Interviewer: The target is a cupin 2 conserved barrel domain-containing protein from Methylocella tundrae: MSRCVRLYSGTDGQSHVEELEWPVGEKRPVRLVHIEESPPGSALDWHVAPCEQYVVTLLGMLEFTTRDGETFILAPGDVLLADDTTGSGHRWRLIDASPWRRMYVEFVRS

The starting binder is a nanobody: QVQLQESGGGLVQAGGSLRLSCAASGSITSSTPMGWYRQAPGKQREFVAISFGNEQRYAGSVKGRFTISRDNAKNTVYLQMNSLEPEDTAVYYCNVNPRFKSYWGQGTQVTVSA

Where do they meet?

Designer: On target strands and loops around Thr71, Phe72 and Ile73, through the binder's CDR2 and CDR3 loops and some framework. Numbering is sequential along each chain, not by antibody convention. Every structure and binding effect here is computed, not measured.

Interviewer: Take the binder's Glu55 to Arg, in CDR2, where Glu has no steady contact. True or false: this variant would outperform the start.

Designer: False, it is predicted to underperform. No reliable pose emerges, so the contacts offer no explanation.

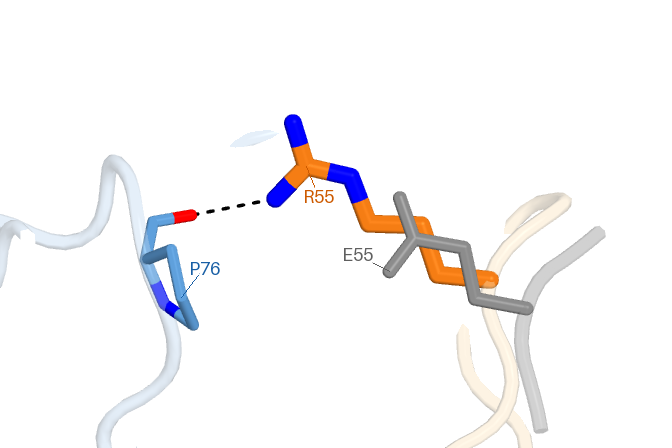
Glu55 to Arg is shown near Pro76, with the old side chain gray, the new one orange and target residues blue. Dashes in these pictures mark polar contacts in a single prediction; the text goes by what most predictions agree on, which may be fewer bonds.

Interviewer: Consider Phe52 to Tyr and Arg57 to Gly in CDR2, with Asn97 to His in CDR3. Phe52 rests on the target's Met61 and Ala75, Arg57 touches Met61 and salt-bridges Asp96, and Asn97 touches Phe72 and hydrogen-bonds to Thr71's backbone. Does this variant outperform the start?

Designer: Yes, by a wide predicted margin, and all three swaps stay. The pose shifts. Tyr52 lies on the target's Ile73, Ala75 and Asp78, hydrogen-bonding to Arg3 and Asp78, while His97 meets Thr71 and Ile73. Gly57 hardly touches anything, but binder Tyr58 gains a backbone hydrogen bond with target Ala97. The added hydroxyl and reduced bulk may allow a closer fit, though no swap is isolated.

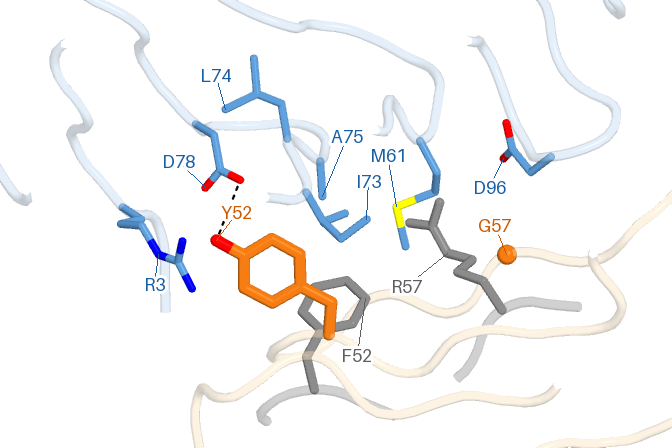
Phe52 to Tyr and Arg57 to Gly appear with target Arg3, Met61, Ile73, Ala75, Asp78 and Asp96.

Interviewer: Now Glu55 to Arg, with Lys101 to Arg in CDR3. In this pose Glu55 touches the target's Met61 and Pro76, and Lys101 grazes Thr71. Does the pair sacrifice binding strength?

Designer: No, predicted strength improves, and both carry forward. Arg55 salt-bridges the target's Asp78, hydrogen-bonds to the Met1 and Pro76 backbones, and lies against Ala75 and Pro76. Arg101 bonds to Gly69's backbone and touches Glu70. Both positive groups meet acidic surroundings, and the shifted pose may be why Arg55 now fits.

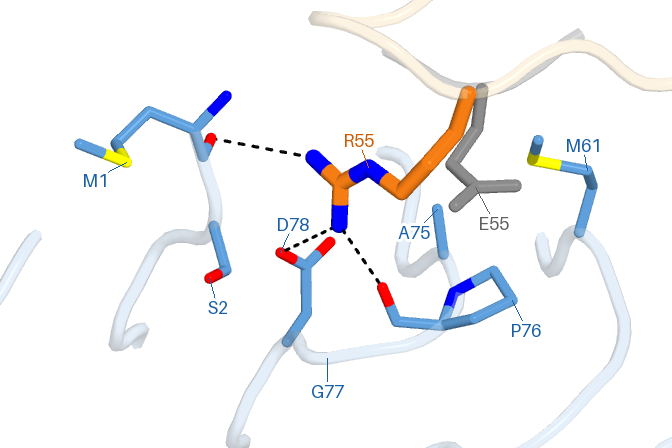
Glu55 to Arg appears with target Met1, Met61, Ala75, Pro76 and Asp78.

Interviewer: Suppose someone swaps Asn54 to Gln in CDR2, and His97 to Asn. Asn54 grazes the target's Met1, and His97 leans on Ile73. Is that an upgrade?

Designer: No, the prediction is more of a wash, so neither is kept. Gln54 stays peripheral, and Asn97 hydrogen-bonds to the target's Thr71, perhaps making up for the lost ring packing.

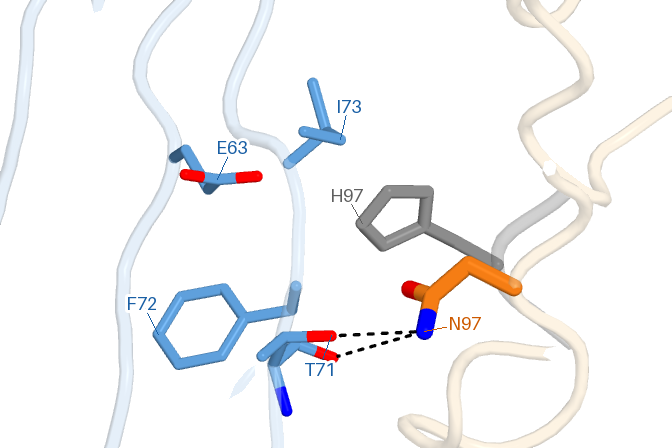
His97 to Asn appears with target Glu63, Thr71, Phe72 and Ile73.

Interviewer: Before I order Gly57 to Leu with Arg101 to Gln, does it hurt binding? Gly57 only brushes the target's Met61 and Asp96, while Arg101 engages Gly69 and Glu70.

Designer: Yes, predicted binding suffers badly, with no dependable pose. Leucine may crowd the interface, and glutamine removes a positive charge beside the target's Glu70, but the effects can't be separated.

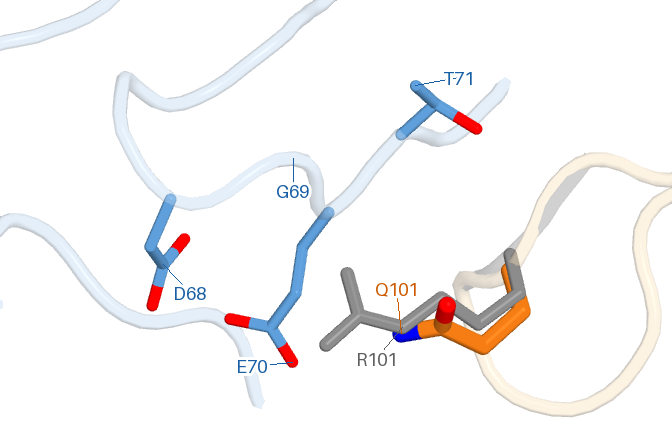
Arg101 to Gln appears with target Asp68, Gly69, Glu70 and Thr71.

Interviewer: In CDR2, Ile50 sits against the target's Met61 and Ile73. True or false: Ile50 to Glu would outperform the best design so far.

Designer: False, it is expected to underperform. Glu50 keeps the target's Met61 but loses Ile73. A carboxylate is probably a poor match for this greasy patch.

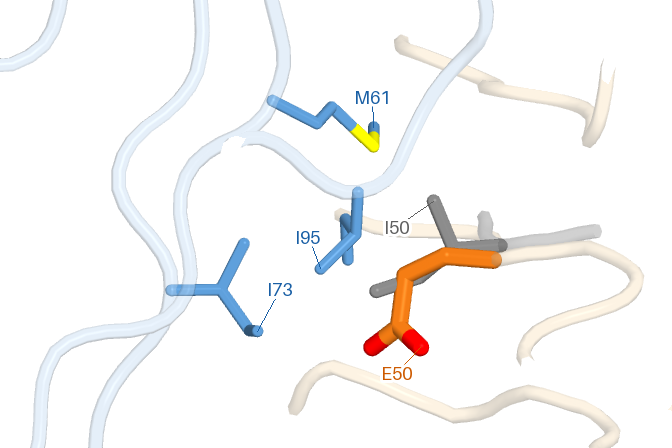
Ile50 to Glu appears with target Met61, Ile73 and Ile95.

Interviewer: Take Tyr52 to Phe, Arg55 to Glu and Gln56 to Ile, all in CDR2. Tyr52 and Arg55 both bond to the target's Asp78, and Gln56 skims Met61. Does this variant outperform the best design so far?

Designer: No, it falls far behind in the prediction. Phe52 still packs against the target but has no hydroxyl to bond with, Glu55 retains only Ala75, and Ile56 remains marginal. Losing both links to Asp78 is a likely cause.

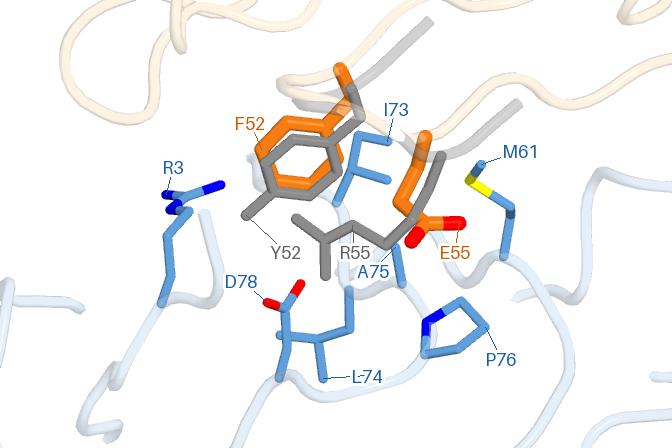
Tyr52 to Phe and Arg55 to Glu appear with target Arg3, Ile73, Ala75, Pro76 and Asp78.

Interviewer: What about Tyr52 to Arg with Phe100 to Met? Tyr52 bridges the target's Arg3 and Asp78. Phe100, in CDR3, nestles among Val5, Val17, Glu18, Glu19 and Phe72, its backbone bonded to Thr71. Is strength sacrificed?

Designer: Yes, heavily, according to the model, which finds no convincing pose. Two flat rings give way to flexible chains, and Arg52 might repel the target's Arg3. Either swap could be responsible.

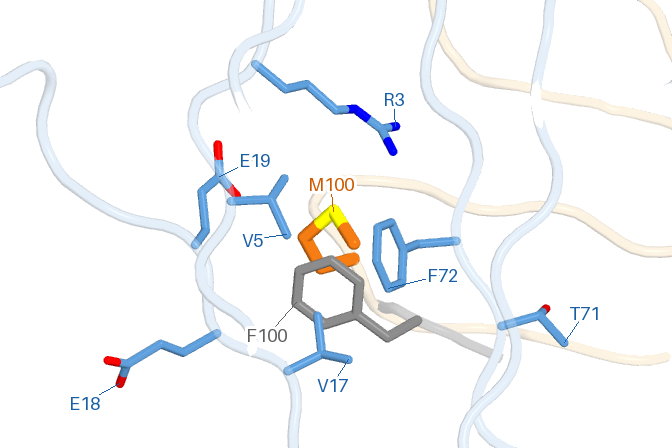
Phe100 to Met appears with target Val5, Val17, Glu18, Glu19, Thr71 and Phe72.

Interviewer: Suppose we make Ser30 to Ala and Arg55 to Tyr. Ser30, in CDR1, has no steady contact, while Arg55 holds the target's Met1, Pro76 and Asp78. An upgrade?

Designer: No, a large predicted downgrade. Ala30 makes no lasting contact either. Tyr55 lies on the target's Met61 and Pro76 and hydrogen-bonds to Asp96, which apparently can't replace the salt bridge and backbone bonds.

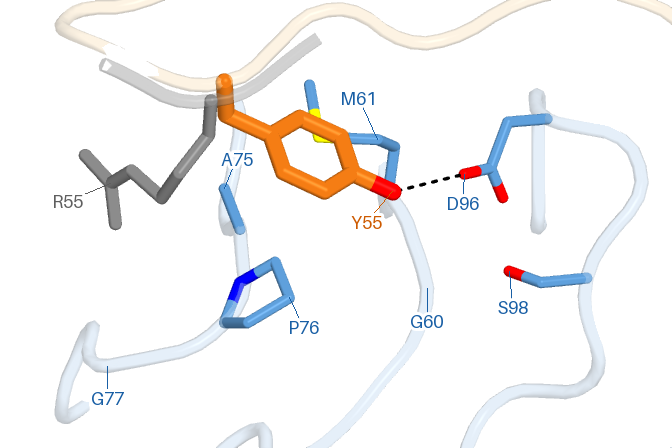
Arg55 to Tyr appears with target Met61, Ala75, Pro76 and Asp96.

Interviewer: Before I order Arg55 to Gly alone, at that same spot by the target's Pro76 and Asp78, does it hurt?

Designer: Yes, modelled binding suffers greatly. Gly55 merely brushes the target's Met61. This swap isolates the arginine's importance, which probably lies in its reach and its charged, hydrogen-bonding tip.

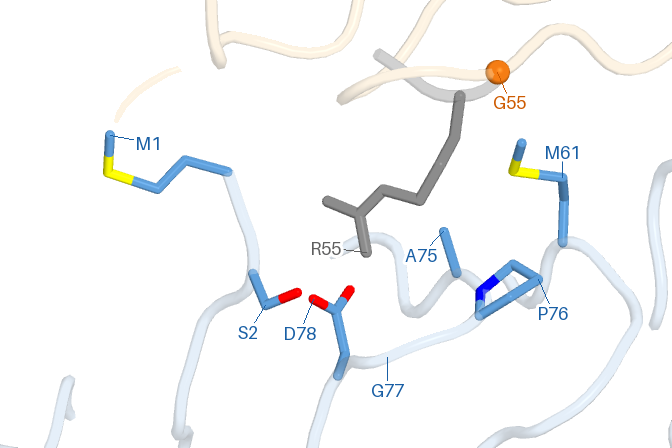
Arg55 to Gly appears with target Met1, Met61, Ala75, Pro76 and Asp78.

Interviewer: Consider Ile50 to Thr, Arg55 to Trp and Phe100 to Ile, whose current partners include the target's Ile73, Asp78 and Phe72, respectively. True or false: this variant would outperform the best design so far.

Designer: False, it is predicted to do far worse, and its placement is uncertain. Shrinking two hydrophobic side chains while removing a charge plausibly weakens three contact areas at once.

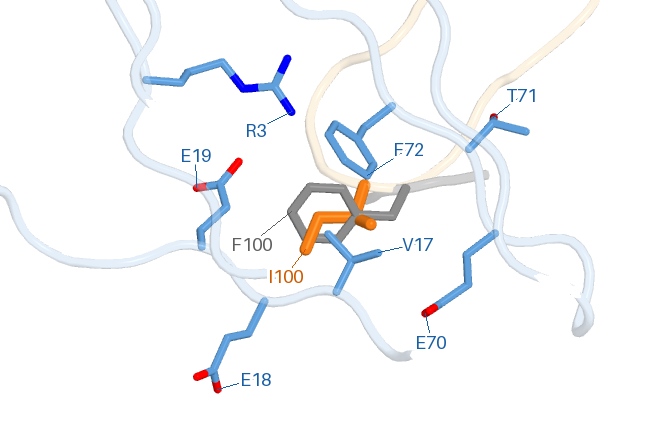
Phe100 to Ile appears with target Val17, Glu18, Glu19, Thr71 and Phe72.

Interviewer: Pair Arg55 to Tyr with His97 to Asn, where the current residues meet the target's Asp78 and Ile73. Does that outperform the best design so far?

Designer: No, it trails by a large computed margin. Tyr55 covers the target's Met61, Ala75 and Pro76 without a salt bridge, and Asn97 bonds to Thr71. Since Asn97 is tolerated alongside Gln54, suspicion falls on losing the arginine.

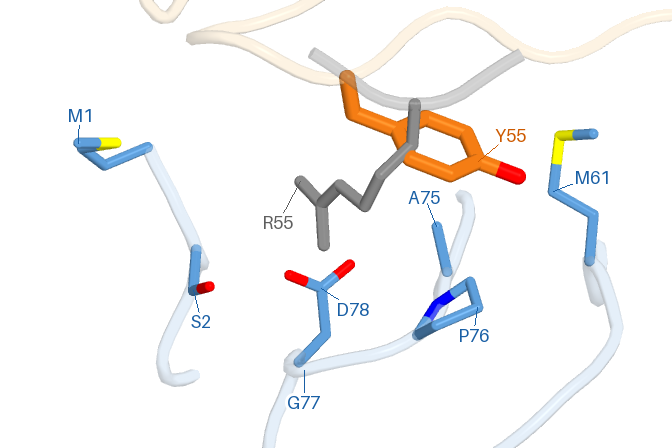
Arg55 to Tyr appears with target Met1, Met61, Ala75, Pro76 and Asp78.

Interviewer: Does His97 to Ser with Arg101 to Lys sacrifice strength? His97 touches the target's Ile73, and Arg101 meets Gly69 and Glu70.

Designer: Yes, some predicted strength is lost. Ser97 only grazes the target's Thr71, and Lys101 only grazes Glu70. Serine may be too short, and lysine keeps the charge but misses the bond to Gly69.

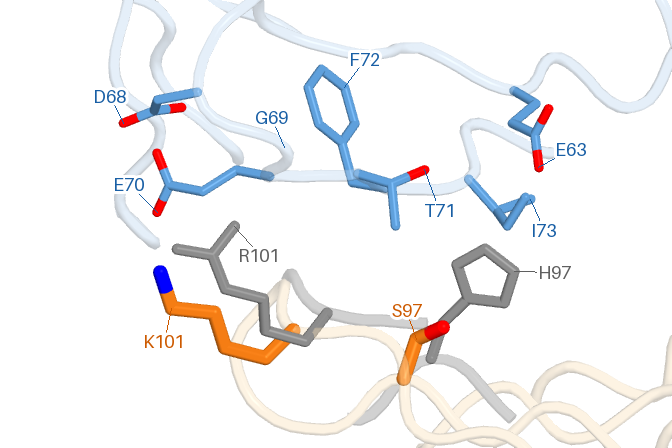
His97 to Ser and Arg101 to Lys appear with target Gly69, Glu70, Thr71 and Ile73.

Interviewer: Suppose someone swaps just Gly57 to Asn, where glycine scarcely reaches the target's Met61 and Asp96. Is that an upgrade?

Designer: No, a steep downgrade in the prediction. Asn57 touches the target's Met61 and hydrogen-bonds to Asp96, but binder Ile50 and Tyr52 both lose target Ile73, and Arg55 loses its bond to Met1. The side chain seems to gain local contacts by displacing its neighbors.

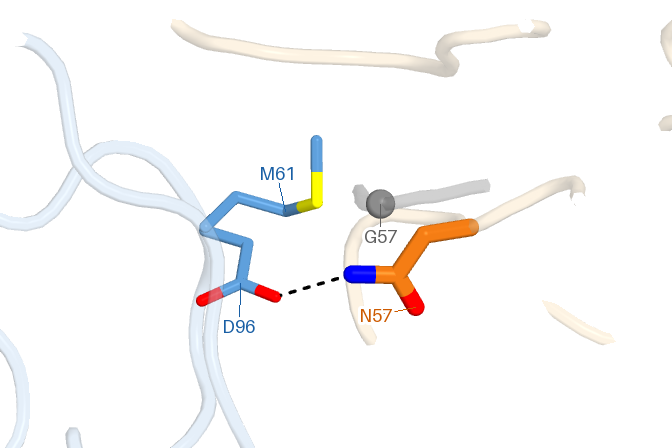
Gly57 to Asn appears with target Met61 and Asp96.

Interviewer: Before I order Arg55 to Lys with Gly57 to Lys, does it hurt? Arg55 pairs with the target's Asp78, and Gly57 lies near Asp96.

Designer: Yes, binding is expected to suffer severely, and no trustworthy pose appears. Positive charge near these acids doesn't seem sufficient. Lys55 offers fewer hydrogen-bond donors, and Lys57 may crowd the loop.

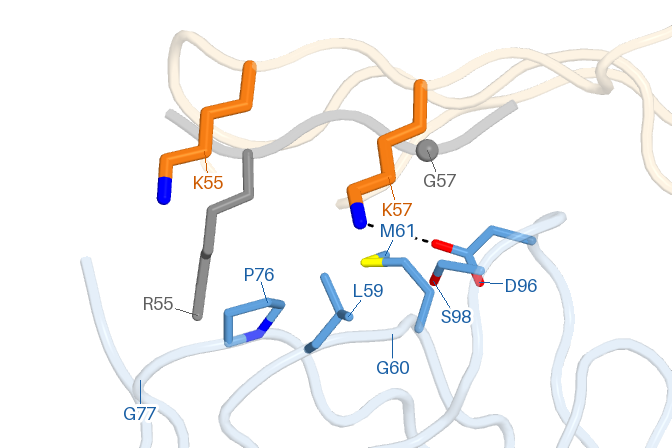
Arg55 to Lys and Gly57 to Lys appear with target Met61, Pro76, Gly77 and Asp96.

Interviewer: Tyr52 covers the target's Ile73 and Ala75 and bonds to Arg3 and Asp78. True or false: Tyr52 to Asp would outperform the best design so far.

Designer: False, its predicted binding is much weaker. Asp52 salt-bridges the target's Arg3 but sits close to the like-charged Asp78, and the ring's packing disappears. Those costs probably outweigh the new bridge.

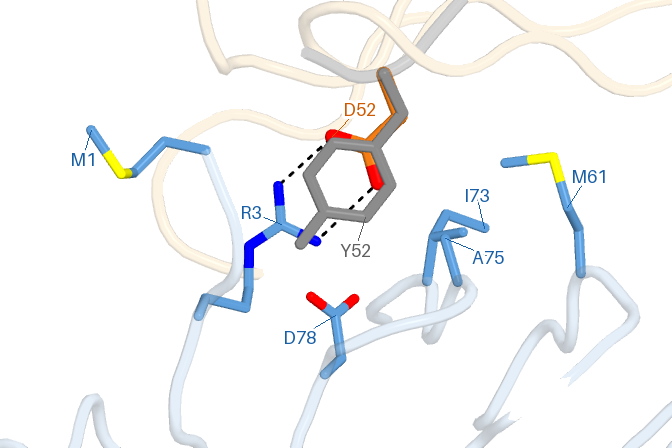
Tyr52 to Asp appears with target Arg3, Ile73, Ala75 and Asp78.

Interviewer: In CDR3, Pro98 has no steady target contact. Does Pro98 to Lys outperform the best design so far?

Designer: Yes, it is predicted to, and the swap stays. Lys98 has no steady contact either, so its own interactions don't explain this. Binder Ser31 gains a hydrogen bond to target Met1's backbone, and binder Phe100 reaches target Glu70. Removing proline's backbone constraint may let the loops settle differently.

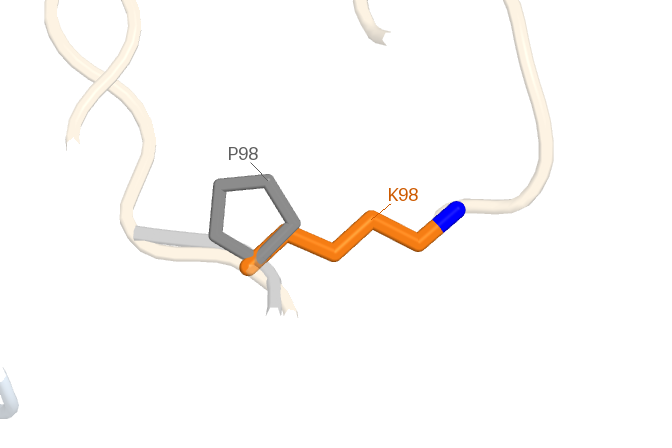
Pro98 to Lys is shown with no target residue close enough to draw.

Interviewer: Which design comes out best overall?

Designer: The one carrying Phe52 to Tyr, Glu55 to Arg, Arg57 to Gly, Asn97 to His, Pro98 to Lys and Lys101 to Arg. It has a confidently modelled interface and is predicted to bind far better than the start: QVQLQESGGGLVQAGGSLRLSCAASGSITSSTPMGWYRQAPGKQREFVAISYGNRQGYAGSVKGRFTISRDNAKNTVYLQMNSLEPEDTAVYYCNVHKRFRSYWGQGTQVTVSA

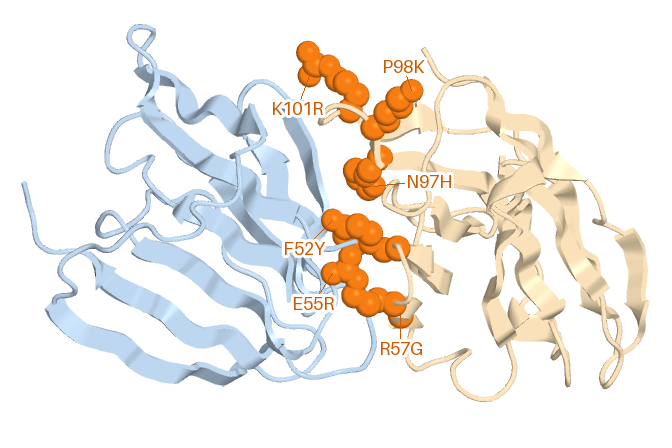
The final complex has the target pale blue and the binder pale orange, with orange spheres marking side chains changed from the start.

Interviewer: So what does this target want from a binder?

Designer: The predictions favor a CDR2 built around the target's Asp78. Binder Tyr52 supplies a ring for Ile73 and Ala75 and a hydroxyl for that acid, while Arg55 adds a salt bridge and bonds to the Met1 and Pro76 backbones. Binder position 50 suits a hydrophobic side chain against target Met61 and Ile73, and position 57 does best as glycine.

In CDR3, they favor Phe100 against the target's Val5, Val17 and Phe72, although it is never swapped alone. Binder position 97 appears to accept His or Asn beside target Thr71, and Lys beats Pro at 98. The case for Arg101 is softer, since it changes only alongside other swaps and has no steady contact in the final model.

Avoid acids at binder positions 50 and 52, added bulk at 57, and giving up Arg55 in this pose. A new hydrogen bond or salt bridge seems a poor trade here when it costs the packing on the target's Ile73 and disturbs CDR2.